Single replacements in a nanobody against a bacterial DUF3781 domain-containing protein

The target was a bacterial DUF3781 domain-containing protein, with the sequence: MNQTEKSNCDLLNNLEKIHTTEMGVDRIRKNLRLDSGVSDVVDFCKKKISTAECKIYRQGKNWYCEVDGMKITVNAYSYTIITAHRM

The starting nanobody had the sequence: EVQLVESGGGLVQAGGSLRLFCAASGFSFKYAYMAWLRQAPGKRREWVATIDGEGTARYADSVKDRFTISRDNAKNTVSLQMNSLKPEDTAIYFCARARGYLSPDNLSLILYWGQGTQVTVSS

A model of the two together, with the target as the first chain:
């Protein structure tokens, strides 16, 4: 397993650590234009990150996860969703 | 630390049934694609079945309608029900975690796999 695969596996092995604040949830919902049918915004992000279509790469202190026209940024030390937005 | 521990293998007569189990730990099981592969002596690893986090399954043609993959997210287990067993099903069976659905020609999505459990089908 190469270094990129090891880094991506660290994220994929630790999806349960992913979190954000209530204000972060509201910001992600707004930025991704998620309706009220998505009750758990963080779980939505975890599911998107977990799919094979998600391109995951590490730059500096963050993982960047590109999937379904969205870019989800996760801090690699705290597992906090820093931002999520449409591309 | 990711661990995949298979169990339930053994000796069974042709036409019989056997159920394999895989205990998984060290990763976010409910989001993961899980799979069974097998390797007979002197042969390459062969994909058997894949199940996604939602419970949707795909099977290799050689086992379709005889084998059923299932998962229990509460117990972090994957199982493989094997019916109508044939001597050709004799192999070491491996549980695997994958990034997506596998196919006969694409095993590159496997991230981790276990030590295996032996299944022997006598005629």

Every structure and binding outcome described here was predicted by computation, and none was measured.

The first trial made the replacement S28F in CDR1 of the starting nanobody, which had no reliable placement on the target and thus no assignable contacts. S28F yielded a binder predicted to grip the target more firmly, and this became the working design. F28 lay against target L15, E16 and K46, suggesting that its ring covered a patch formed by the leucine and the nonpolar stretches of the two charged side chains.

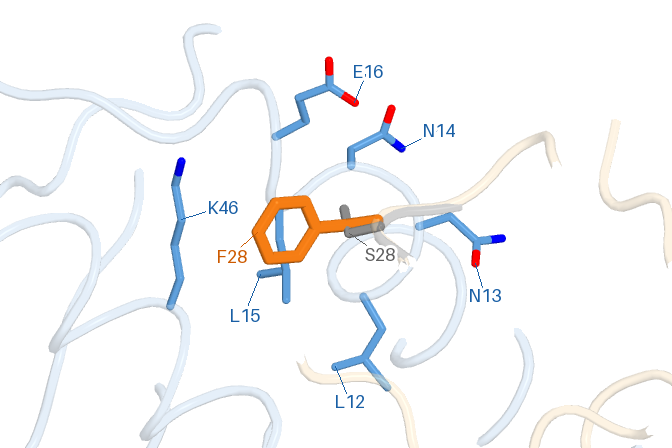
S28F is shown with the old side chain in gray, the new one in orange, and target residues, including L15, E16 and K46, in blue. Throughout, dashed lines are the polar contacts of just the one model drawn; only those that persist from model to model count as bonds in the text.

G26K replaced a CDR1 glycine that grazed target N13. In silico, affinity declined relative to the working design. The variant had no well-defined binding position, perhaps because the loop needed a backbone shape that glycine adopts most easily.

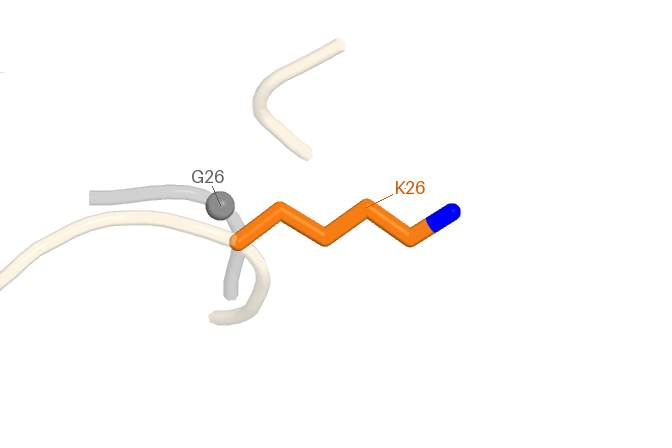
G26K is shown, with no target residue close enough to draw.

R99N changed a CDR3 arginine that rested on target L12 and A52 and hydrogen-bonded to the target backbone at S50, T51 and C54. The complex was predicted to be much less stable. No dependable interface emerged, and asparagine was probably too short to reach those backbone groups.

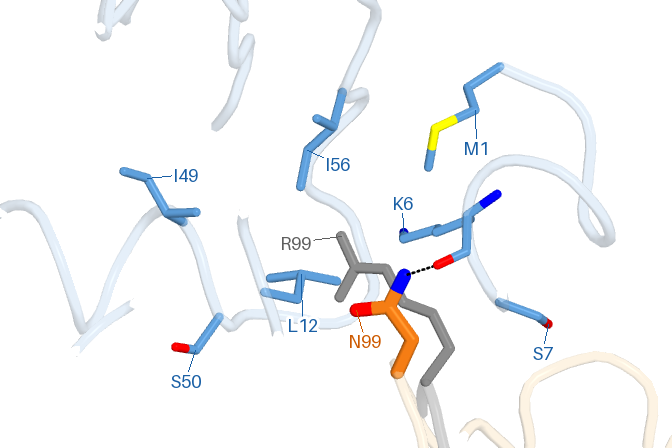
R99N is shown with target residues including L12, I49 and S50.

L111V shortened a CDR3 leucine that touched target C9. The resulting binder was expected to grip far less firmly. It could not be placed reliably, possibly because valine, which branches nearer the backbone, fitted this spot poorly.

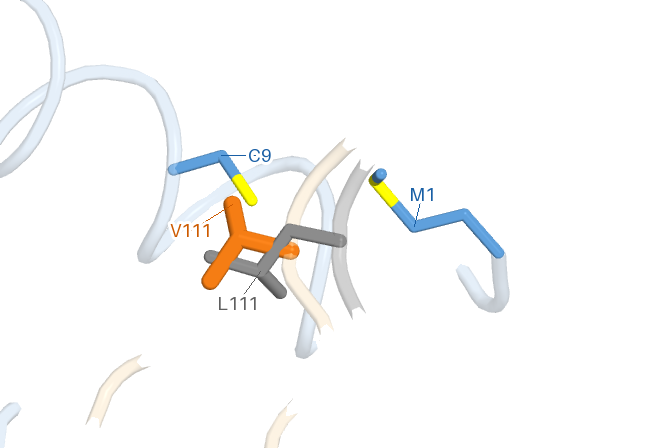
L111V is shown with target M1 and C9.

F28I exchanged the ring lying on target L15, E16 and K46 for an aliphatic side chain. Computed affinity fell sharply. The binding position became uncertain, which suggested that the patch called for a broad, flat group and that hydrophobicity alone was insufficient.

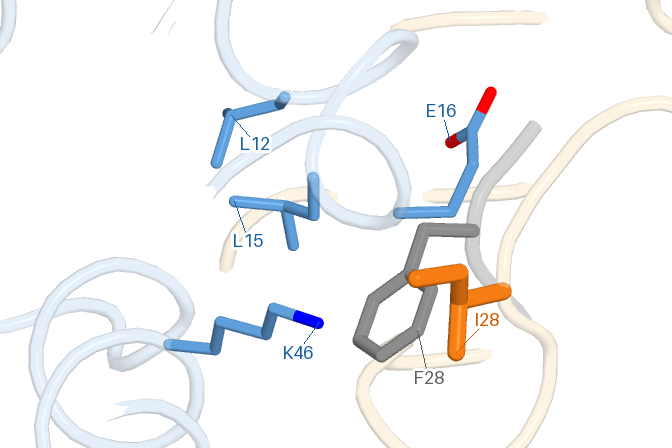
F28I is shown with target L12, L15, E16 and K46.

Y31D replaced a CDR1 tyrosine that hydrogen-bonded to target D43 and lay against D43, K46, K47 and S50. The modelled complex was much less stable. No clear interface remained; aspartate presumably gave up the ring's packing while bringing a negative charge near target D43.

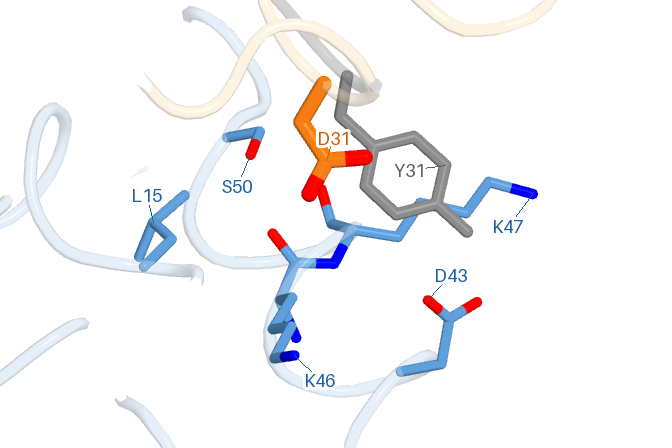
Y31D is laid onto the earlier design's pose, beside target D43, K46, K47 and S50.

R97W altered a CDR3 arginine that hydrogen-bonded to target N13. It yielded a binder with a far weaker predicted grip. The variant lacked a reliable placement, and the bulky indole may have disturbed a loop arrangement that arginine supported.

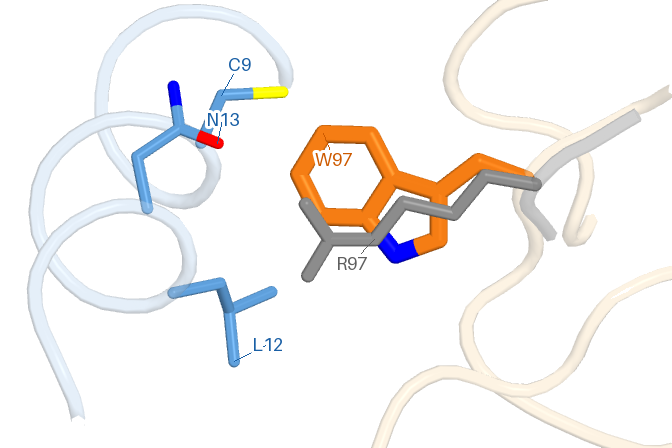
R97W is shown with target C9, L12 and N13.

K30D reversed the charge of a CDR1 lysine that formed a salt bridge with target D43. In silico, affinity dropped steeply. No binding position was established, plausibly because an attractive pair had become two repelling carboxylates.

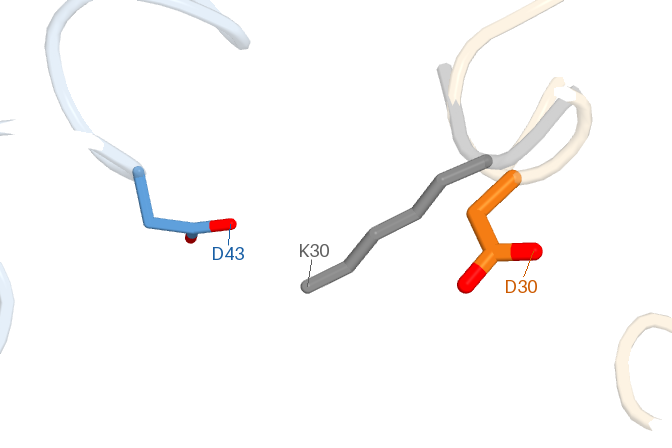
K30D is shown with target D43.

F27L replaced a CDR1 phenylalanine that pressed against target N13. The complex was predicted to be much more stable, and S28F+F27L became the working design. L27 only brushed target N13, but binder F28 gained a backbone-to-backbone hydrogen bond with that residue, while binder R97 lost its bond to it. The smaller side chain may have let the CDR1 main chain settle into a better position against the target.

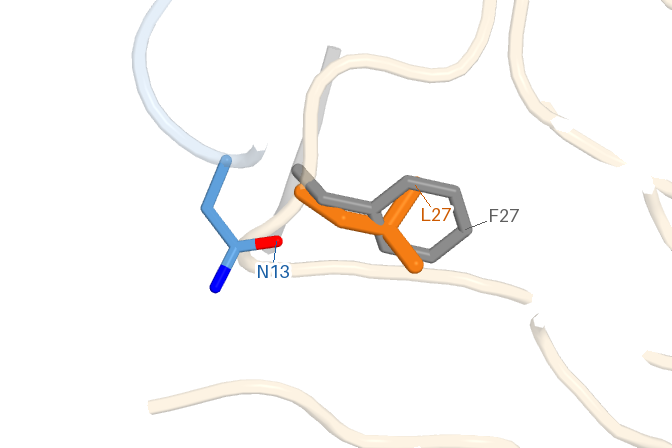
F27L is shown with target N13.

R99L removed the arginine that now rested on target L12 and bonded to the target backbone at I49, S50, T51 and C54. This binder was predicted to hold the target far less firmly than the working design. Its placement was unresolved, consistent with a leucine side chain offering packing but no hydrogen-bond donors.

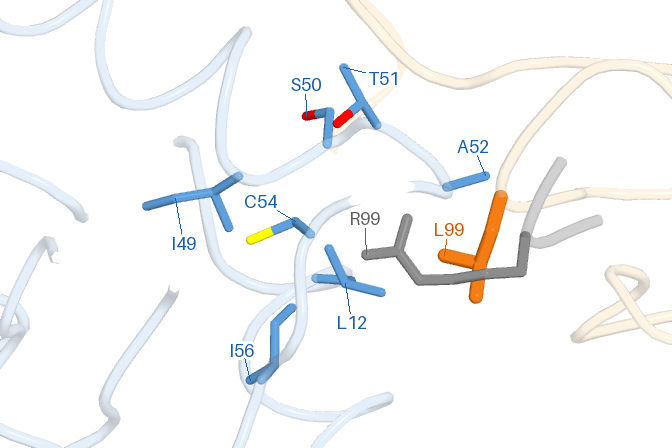
R99L is shown with target L12, I49, S50, T51 and C54.

F28S restored serine where phenylalanine covered target L15, E16 and K46 and made the backbone bond to target N13. Computed affinity declined greatly. S28 touched target N13 and L15 and hydrogen-bonded to E16 and the backbone of L12 through L15. Binder Y31 gained packing on target L15 but lost it on D43 and S50, and binder E54, in CDR2, stopped packing against target K47. The added polar bonds apparently could not compensate for the ring.

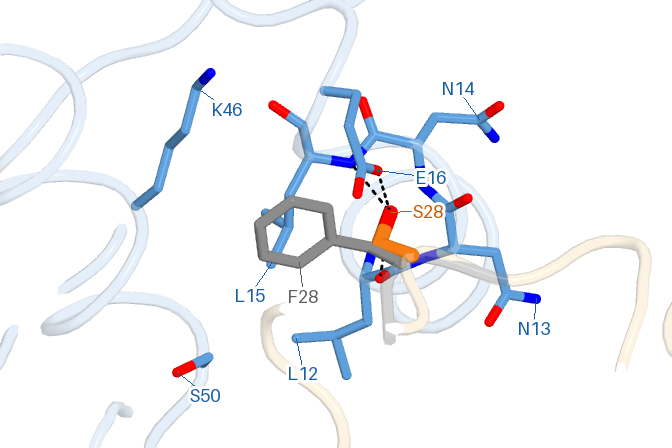
F28S is shown with target L12 through E16, K46 and S50.

F28T put threonine in place of the same ring over target L15, E16 and K46. The complex was expected to be much less stable. T28 kept the backbone bond to target N13 and the contact with L15, and added hydrogen bonds to E16 and the nearby target backbone. Binder Y31 again met target L15, and binder E54 again lost its packing on target K47. Such bonds probably gained little over bonds to water, whereas the ring had buried nonpolar surface.

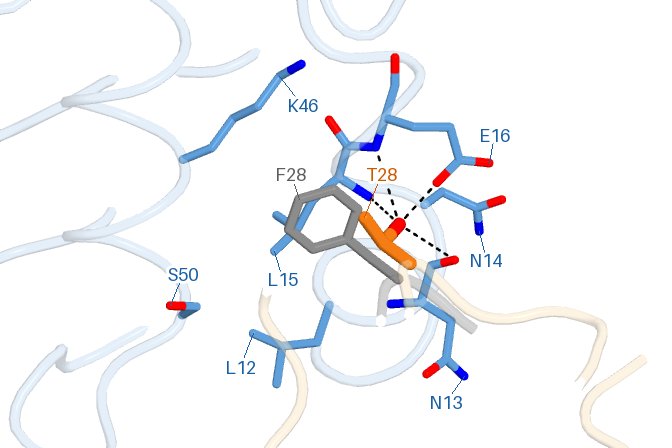
F28T is shown with target residues including N13, L15, E16 and K46.

G100R introduced a long, charged side chain at a CDR3 glycine in light contact with target A52. The modelled grip was far weaker. No dependable interface was found, and arginine may have crowded the target or distorted the loop beside binder R99.

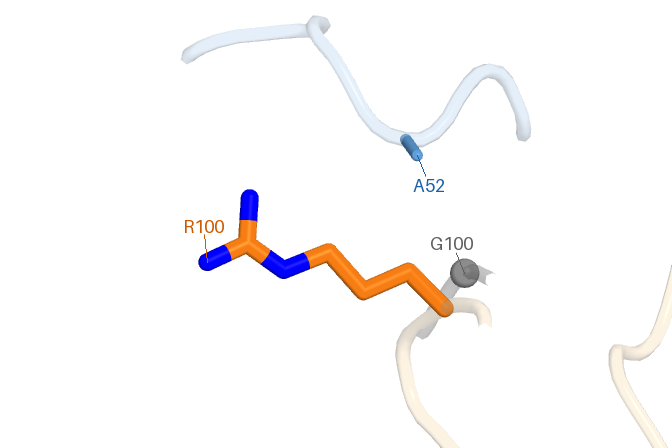
G100R is shown with target A52.

L111I swapped the leucine on target C9 for its isomer. In silico, affinity fell far below that of the working design. I111 still touched target C9, but binder Y112 no longer packed there, and the bonds from binder F28 and R99 to the backbone of target N13 and I49, respectively, were lost. As with valine, branching near the backbone seemed a poor fit, here with effects across the interface.

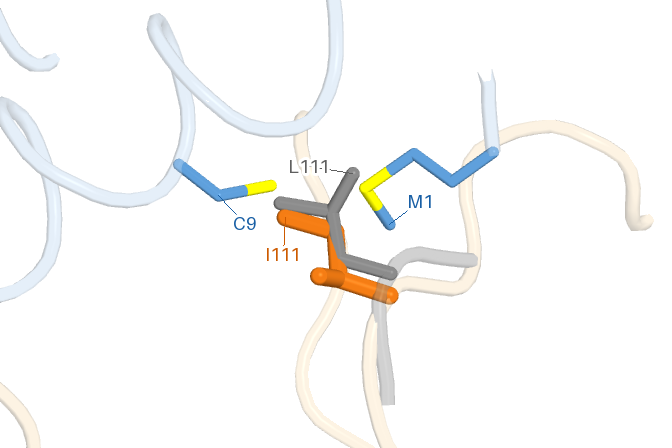
L111I is shown with target M1 and C9.

R97K kept the positive charge of an arginine that by now only skimmed target L12. The predicted complex was much less stable. K97 made no consistent target contact, and binder Y31 lost its packing on target S50. These small contact changes did not explain so large an effect.

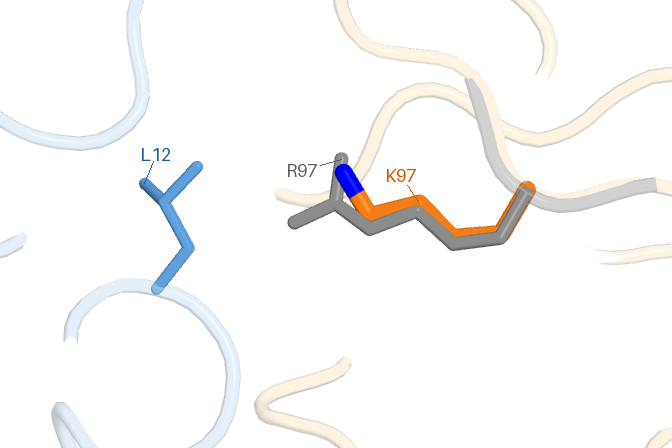
R97K is shown with target L12.

R99E placed an acid where arginine bonded to the backbone of target I49, S50, T51 and C54. It yielded a binder expected to grip far less firmly. The variant had no clear placement, probably because glutamate cannot donate hydrogen bonds to backbone carbonyls and would tend to repel them.

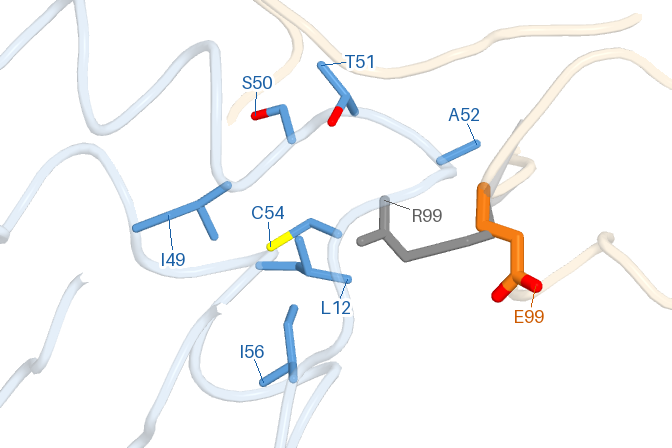
R99E is laid onto the earlier design's pose, beside target I49, S50, T51 and C54.

F28D substituted aspartate for the ring on target L15, E16 and K46. Computed affinity decreased steeply. No reliable interface remained, likely reflecting the missing aromatic surface and perhaps repulsion from target E16.

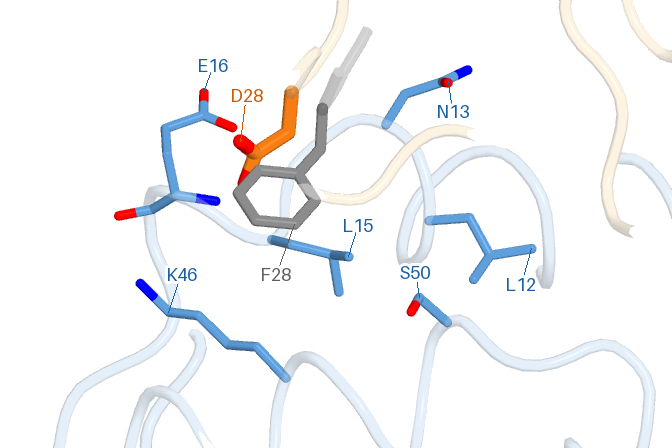
F28D is shown with target residues including L15, E16 and K46.

G26M gave a flexible, nonpolar side chain to the glycine at the edge of target N13. The complex was predicted to be much less stable. Its arrangement was uncertain, as with lysine, which pointed to a need for glycine's small size or backbone freedom.

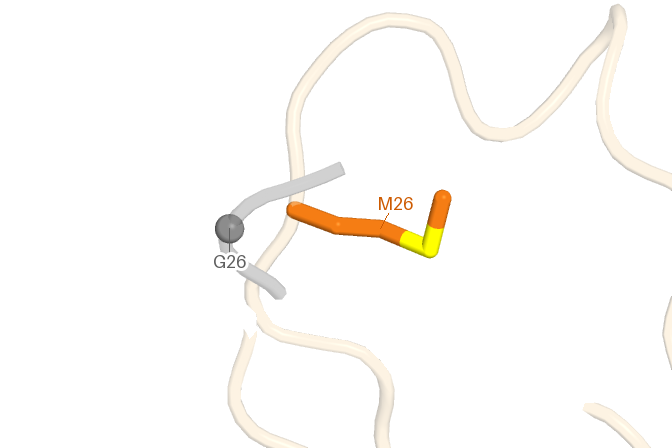
G26M is shown, with no target residue near enough to draw.

The best design overall was S28F+F27L, predicted to bind far better than the starting nanobody and through a well-defined interface. Its sequence was: EVQLVESGGGLVQAGGSLRLFCAASGLFFKYAYMAWLRQAPGKRREWVATIDGEGTARYADSVKDRFTISRDNAKNTVSLQMNSLKPEDTAIYFCARARGYLSPDNLSLILYWGQGTQVTVSS

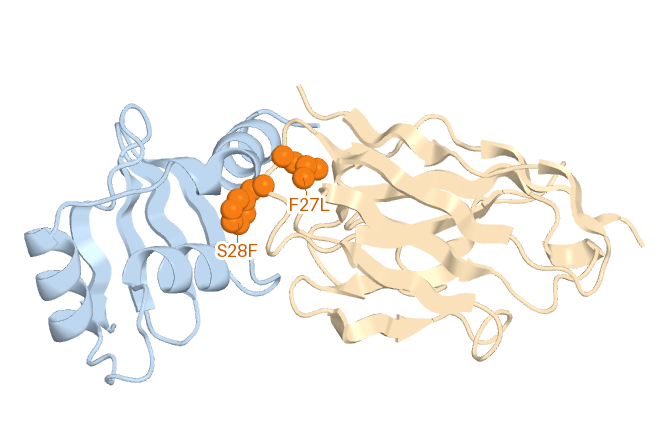
The whole final complex is shown with the target in pale blue, the binder in pale orange, and binder side chains L27 and F28 as orange spheres.

The predictions favored a binder that engaged this target mainly through CDR1 and CDR3. In CDR1, they favored an aromatic ring at position 28 over target L15, E16 and K46, lysine at 30 opposite target D43, and tyrosine at 31 along the target helix from D43 to S50. Leucine was preferred to phenylalanine at binder position 27. In CDR3, they favored arginine at 99 to bond with the target backbone at I49, S50, T51 and C54, and leucine at 111 against target C9. Binder E54, salt-bridged to target K47, and binder Y112, contacting target C9 and N13, completed the interface but were never varied. The changes to avoid in the binder, according to the predictions, were small or aliphatic side chains at 28, acids at 28, 30, 31 or 99, beta-branched residues at 111, and loss of G26, G100 or R97, even though these last residues hardly touched the target.